# A nanobody against a bacterial ribonuclease, variant by variant

The target was a ribonuclease from the Terrabacteria group.

Target sequence: MPNRTHLQPAYRGRPGEGANSTLPDASVASSAQSSTTDLRAPSGMPVVLAQDLPPEAQETIDLIHQGGPFPFSKDGSTFQNREGLLPAESMGYYAEYTVITPGSSDRGARRIVAGAKGELYYTADHYASFSWVEE

Starting nanobody, numbered sequentially along the chain: EVQLVESGGGLVQAGGSLRLSCAASGFTDNNDVMYWYRQAPGKQRVVVASISPSGNTWYSNSVKGRFTISRDNAKNTVYLQMNSLKPEDTAVYYCAREDDDPPSDGFHWGQGTQVTVSS

Predicted starting complex, target first:
Amino acid sequence: MPNRTHLQPAYRGRPGEGANSTLPDASVASSAQSSTTDLRAPSGMPVVLAQDLPPEAQETIDLIHQGGPFPFSKDGSTFQNREGLLPAESMGYYAEYTVITPGSSDRGARRIVAGAKGELYYTADHYASFSWVEE
Amino acid sequence: EVQLVESGGGLVQAGGSLRLSCAASGFTDNNDVMYWYRQAPGKQRVVVASISPSGNTWYSNSVKGRFTISRDNAKNTVYLQMNSLKPEDTAVYYCAREDDDPPSDGFHWGQGTQVTVSS
């Protein structure tokens, strides 16, 4: 139950710009259903369409959207982003999920990393490089 | 020494059922996820089901609704109930157990049990 959404700091937009919120329920900090139109690939990061990913990666994305269940015990664990290849965020913002690699005798090297706001990143080399996943 | 020993494989007609067992020994506790993998002729080995120590399960889309994984922690045994079997389920089935440090050295494997589904 990943319900630890941290409120984002106010963006530096003008006061009149903030009128675009569609869910003004003050009692629920996560009531805004985040639109993926607010998410953009980090500058310089390769972009891949989800439909062009291997079938196993698409299955992982589906499980992420469904909230599981997941095949491996470490699926959903915090990804710490220690190399800083993803945008800097607070501890716990990123979660890592296995992309099943047929023939592997372990979890393999392929992963989806999900950010708390719905970002998706794909790696085929055990976090050595990432592509932004466009859905 | 840790061991995983699969049993219960055999020849079965399409539409039939089979129950696999995986007896674990030499482990200090039951706190790891257990898996069934399979390797069909000419194919790569792939995970088809998993079960956590607390009983949470996952199934691949190819077996969901037909296979049921379960465990008996008192007997250190994991089961795979396979129903509505298809020729495509013909494979060697392997039991596996996860260690604490995936992905590199995290799995112990059994030697496998053959399942053959005839049409």

Every structure and binding outcome below was predicted by computer, and none was measured.

## 1. W58I

Given W58I, predicted binding dropped sharply from that of the starting design. Binder W58, in CDR2, had rested against target F70, P71 and I100, and with isoleucine the complex could not be modelled reliably. Isoleucine is also hydrophobic, but was probably too small to span this patch.

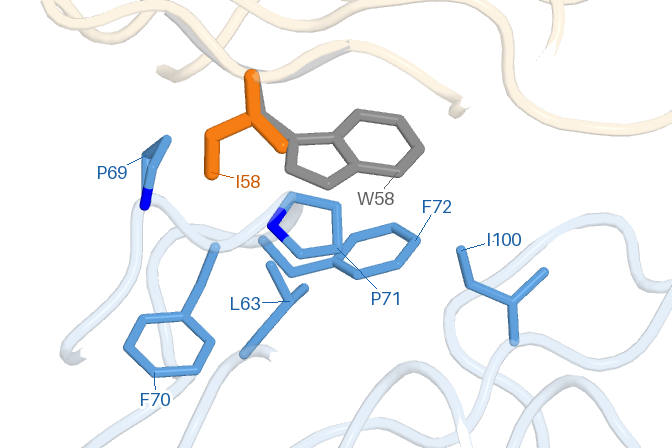
W58I laid onto the earlier pose, with the old side chain in gray, the new one in orange and target residues, including F70, P71 and I100, in blue. Throughout, dashed lines are the polar contacts of just the one model drawn; some don't hold up in repeat predictions, and the text doesn't count them.

## 2. S104I

Comparing S104I with the starting design gave a large advantage in predicted binding to the start. Binder S104, in CDR3, had made no lasting contact with the target, yet the variant had no dependable placement. The contacts did not explain this loss.

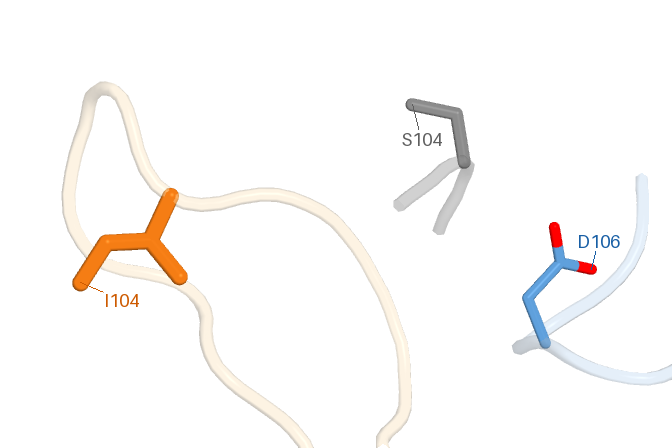
S104I laid onto the earlier pose, near target D106.

## 3. W58Y

In the presence of W58Y, modelled binding appeared greatly diminished. The tryptophan's contacts with target F70, P71 and I100 gave way to an uncertain complex. Tyrosine is aromatic too, so the breadth of tryptophan's double ring seemed to matter.

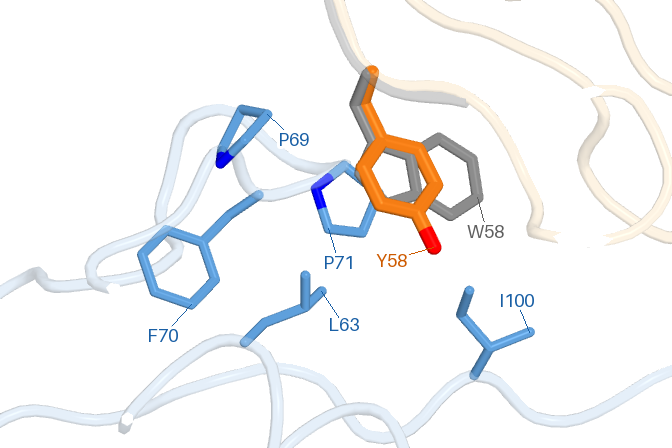
W58Y laid onto the earlier pose, beside target F70, P71 and I100.

## 4. Y35K

For the Y35K variant, binding was predicted to deteriorate severely. Binder Y35, in CDR1, had lain against target F72, and no convincing complex emerged with lysine. A flexible, charged side chain was presumably a poor partner for that nonpolar ring.

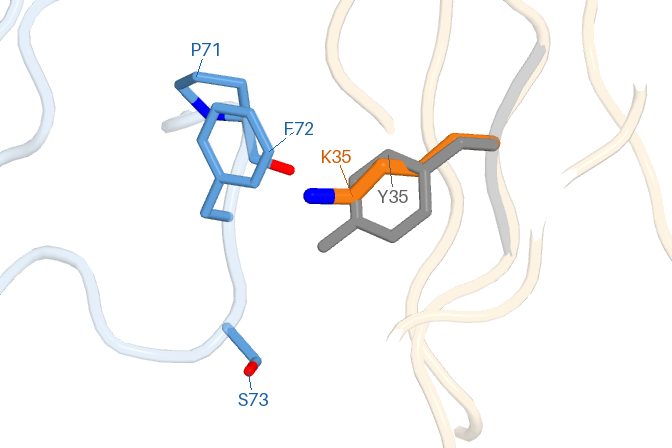
Y35K laid onto the earlier pose, beside target P71, F72 and S73.

## 5. Y35W

In silico, the Y35W variant's affinity declined steeply relative to the start. Tyrosine had fitted against target F72, whereas tryptophan left the nanobody's position unresolved. The larger ring may have needed more room than this site offered.

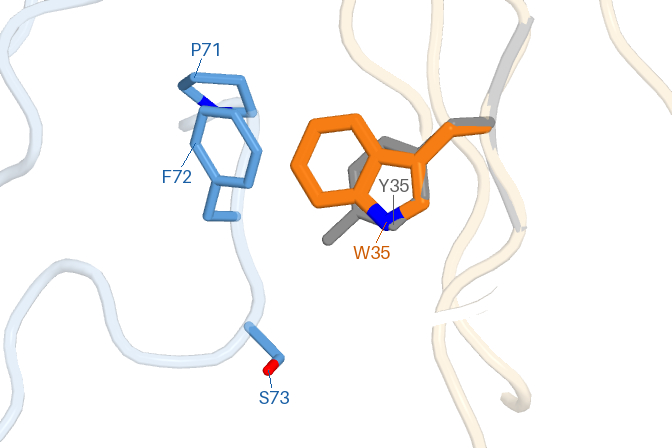
Y35W laid onto the earlier pose, beside target P71, F72 and S73.

## 6. V33I and P103Q

With V33I and P103Q, the binder was predicted to underperform the start by a wide margin. Binder V33 in CDR1 had touched target S73, while P103 in CDR3 had no regular partner. The variant could not be placed with confidence, and the effect of enlarging valine could not be separated from that of removing a loop-stiffening proline.

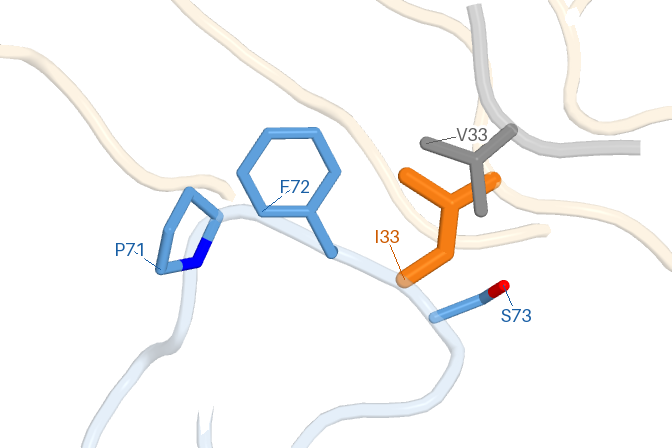
V33I beside target P71, F72 and S73.

## 7. W58D

Given W58D, computed binding fell far below that of the start, and no trustworthy complex was found. Aspartate is short and charged, which probably made it ill suited to covering nonpolar target F70, P71 and I100 as tryptophan had done.

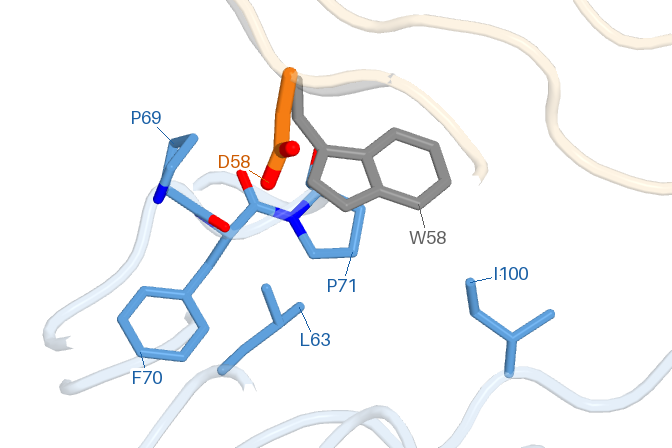
W58D laid onto the earlier pose, beside target F70, P71 and I100.

## 8. P103R and F107N

Setting P103R and F107N against the start, the prediction strongly favored the start. In the binder's CDR3, F107 had leaned on target F72, S105 and D106, while P103 had no persistent contact. The variant's binding geometry was uncertain. Trading an aromatic ring for a small polar amide was a plausible cause, although neither mutation was tested alone.

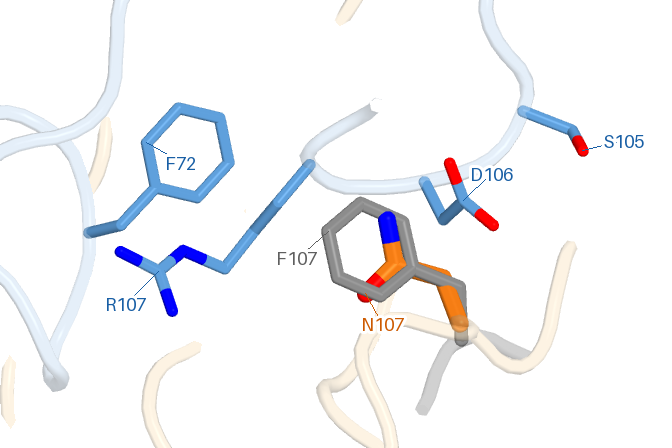
F107N beside target F72, S105, D106 and R107.

## 9. Y35F and E98H

With Y35F and E98H present, predicted binding appeared much weaker, and the nanobody had no clear placement. Binder Y35 had met target F72, and E98 in CDR3 had hydrogen-bonded to target S73. Phenylalanine removed only a hydroxyl, whereas histidine changed both shape and charge, but this pair could not show which mattered.

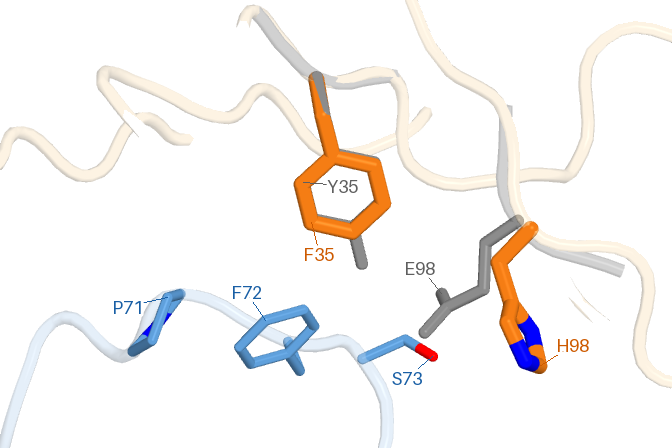
Y35F and E98H laid onto the earlier pose, beside target P71, F72 and S73.

## 10. E98Y and F107I

For the variant with E98Y and F107I, binding was expected to worsen greatly. The mutations removed both the carboxylate that had bonded to target S73 and the ring that had met target F72, S105 and D106. Either loss could have accounted for the lack of a reliable complex.

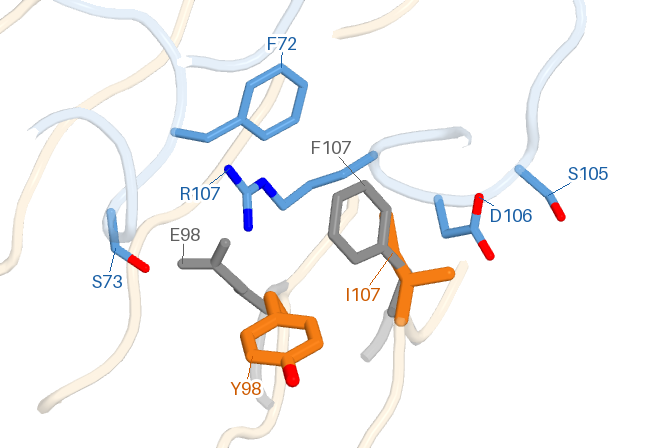
F107I and E98Y laid onto the earlier pose, beside target F72, S73, S105 and D106.

## 11. D32K

In silico, the D32K variant's affinity improved greatly over the start, making it the best design so far. Neither aspartate nor lysine at this CDR1 position held a steady contact with the target, although binder W109, in the framework, gained a hydrogen bond to the backbone of target S105. Reversing the charge may have altered the loop's conformation or the overall electrostatics, but direct contacts offered no explanation. D32K was carried forward.

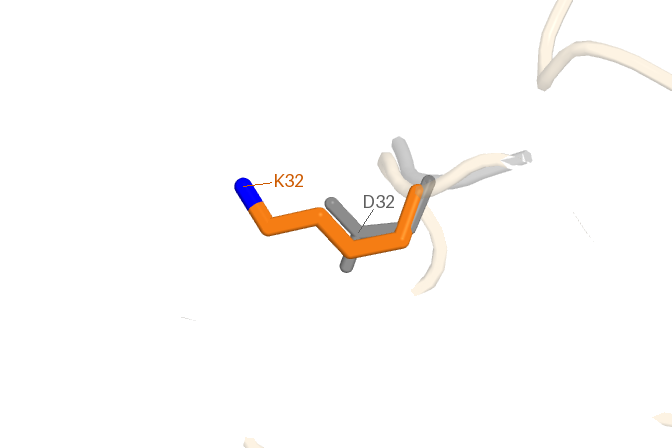
D32K, with no target residue close enough to be drawn.

## 12. N56T and D99V

With N56T and D99V added, the binder was predicted to outperform the best design so far, and both mutations were kept. In CDR2, N56 had lacked a stable partner, and T56 only grazed target P69. Binder position 99, in CDR3, made no lasting contact before or after. So small a change in contacts hardly explained the gain, and neither mutation could be credited alone.

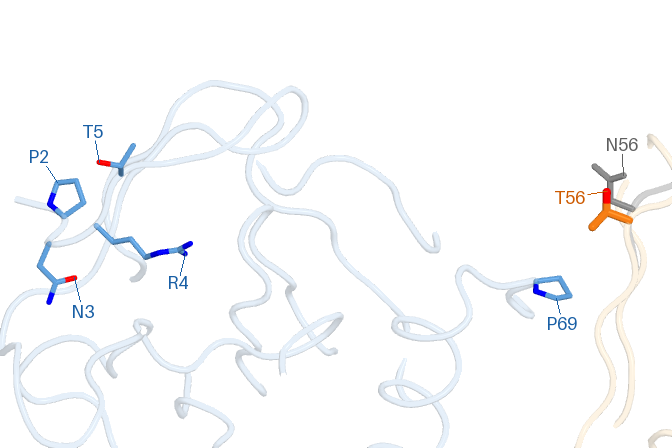
N56T near target P69 and P2 through T5.

## 13. Y35F

Given Y35F alone, predicted binding stayed about level with the best design so far, and the mutation was not kept. Phenylalanine lay against target F72 as tyrosine had, suggesting that the hydroxyl was dispensable. Binder E98 gained a hydrogen bond to the backbone of target S73, and binder F107 reached target R107, with no net benefit. This cast suspicion on E98H in variant 9, although the parent design had since changed.

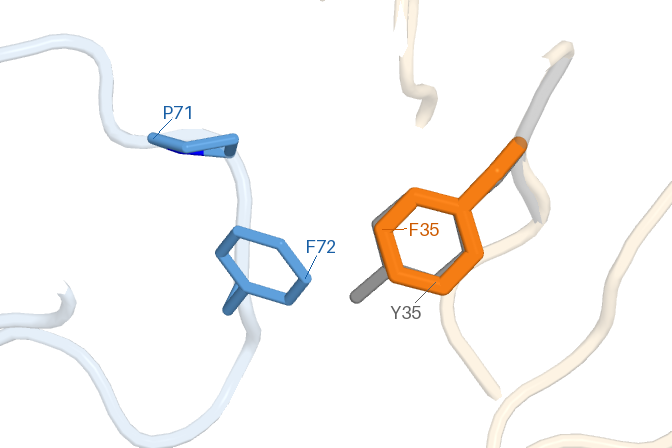
Y35F beside target P71 and F72, with the old binder laid onto the new pose.

## 14. W58Y

When W58Y was compared with the best design so far, predicted binding heavily favored keeping tryptophan. This time the complex could be inspected: Y58 still met target F70 and P71 but no longer reached I100. New hydrogen bonds from binder Y35 and E98 to the backbones of target P71 and S73, respectively, did not compensate. Covering the whole hydrophobic patch seemed to be worth more.

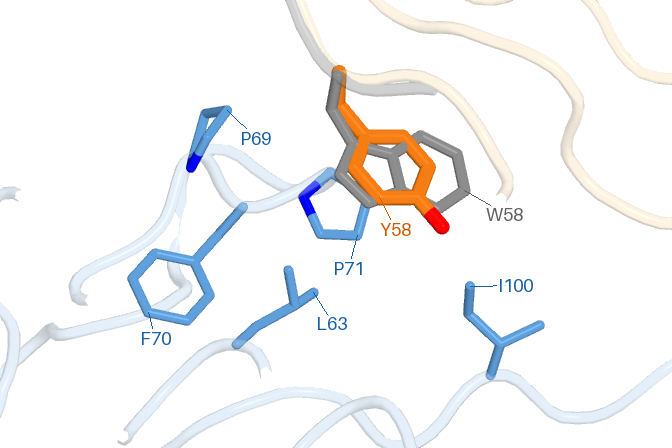
W58Y beside target F70, P71 and I100.

## 15. F107S

In the presence of F107S, modelled binding appeared sharply reduced from that of the best design so far. Phenylalanine had pressed against target F72 and D106, whereas serine held no consistent contact, and the nanobody shifted. Binder D105 also lost its salt bridge, backbone hydrogen bond and packing with target R107. The ring therefore probably helped to position the neighboring stretch of CDR3.

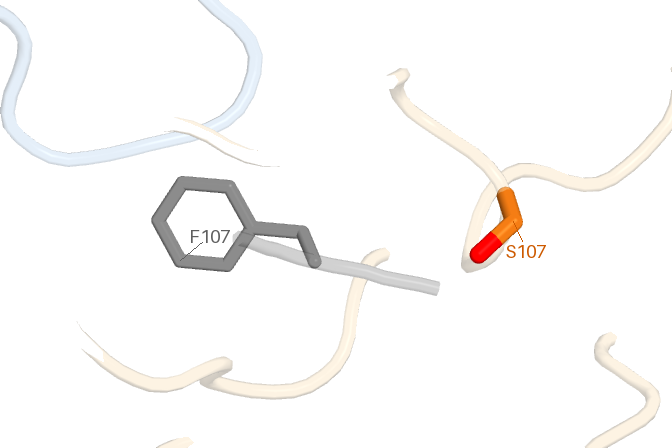
F107S with the old binder laid onto the new pose and no target residue close enough to be drawn.

## 16. P102Y

For the P102Y variant, binding was predicted to persist essentially unchanged, so proline was retained. Binder P102, in CDR3, had no steady partner, and tyrosine merely brushed target K74. A large ring apparently added little at the edge of the interface.

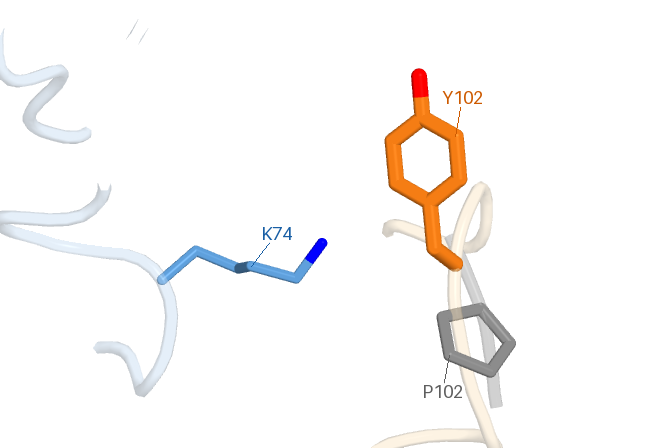
P102Y near target K74.

## 17. V33W

In silico, the V33W variant's affinity improved over the best design so far, and the mutation was carried forward. Valine had touched only target S73, while tryptophan also lay against P71 and F72. Its broad ring probably buried more of the nonpolar loop already engaged by binder Y35 and W58.

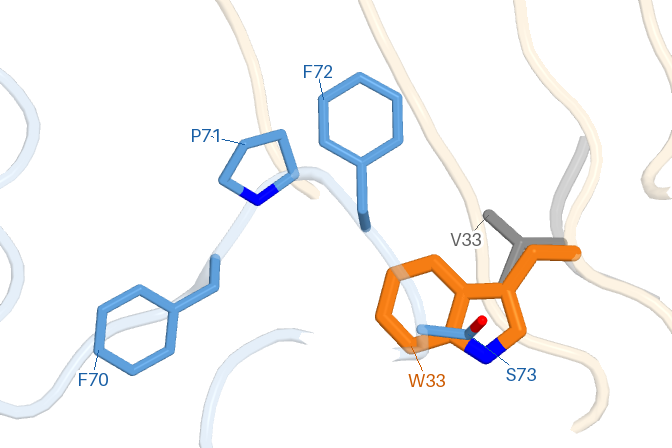
V33W beside target F70, P71, F72 and S73.

## 18. S50R and D105S

With S50R and D105S, the binder was predicted to fall far short of the best design so far, and no credible complex was obtained. Binder S50, in CDR2, had hydrogen-bonded to the backbone of target P71. Binder D105 had rested against target R107 with a hydrogen bond between their backbones, formed salt bridges with target R107 and R111, and hydrogen-bonded to target H126. Serine could not replace those salt bridges, and arginine may have crowded position 50, but the two effects were not separated.

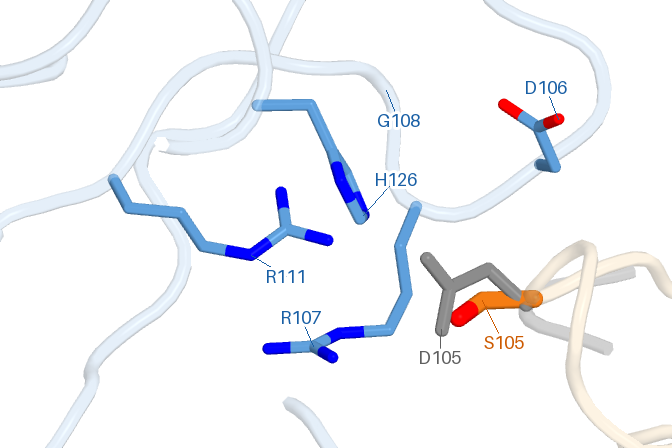
D105S laid onto the earlier pose, beside target R107, R111 and H126.

## The final design and what the target favored

The best design overall was variant 17, carrying D32K, V33W, N56T and D99V. Its interface was modelled with confidence, and its predicted binding was far better than that of the start.

Final sequence: EVQLVESGGGLVQAGGSLRLSCAASGFTDNNKWMYWYRQAPGKQRVVVASISPSGTTWYSNSVKGRFTISRDNAKNTVYLQMNSLKPEDTAVYYCAREVDDPPSDGFHWGQGTQVTVSS

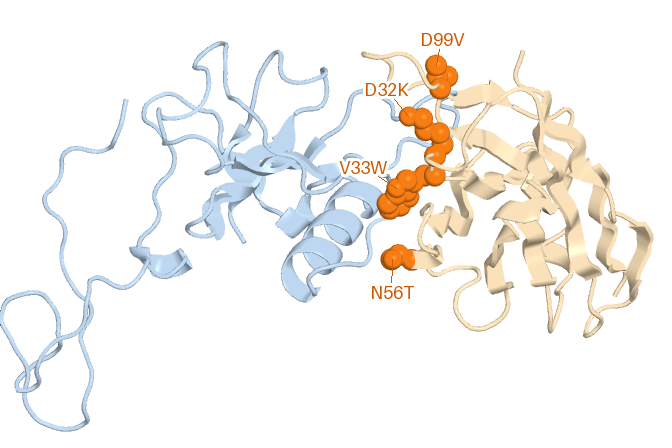
The whole final complex, with the target in pale blue, the binder in pale orange and the side chains that differ from the start as orange spheres.

The predictions favored aromatic side chains over the target loop from F70 to S73, each sized to its position. On the binder, that meant tryptophan at 58, where it also reached target I100, tryptophan at 33, tyrosine or phenylalanine at 35, and phenylalanine at 107.

Around these rings, the favored design kept polar partners: a small S50 for the backbone of target P71, E98 for target S73, and an acidic D105 for target R107, R111 and H126. These binder residues were only mutated alongside others, so their individual importance remained an inference. Binder framework residues Q44, R45, V47 and W109 met the target stretch from I100 to S105 but were never varied. The predictions also preferred lysine to aspartate at binder position 32, and T56 with V99 as a pair, despite little or no direct contact.

On the binder, they argued against smaller side chains at 58, lysine or tryptophan at 35, and removing the ring at 107. They also disfavored isoleucine at 104, a reminder that a position without steady target contacts was not necessarily free to change.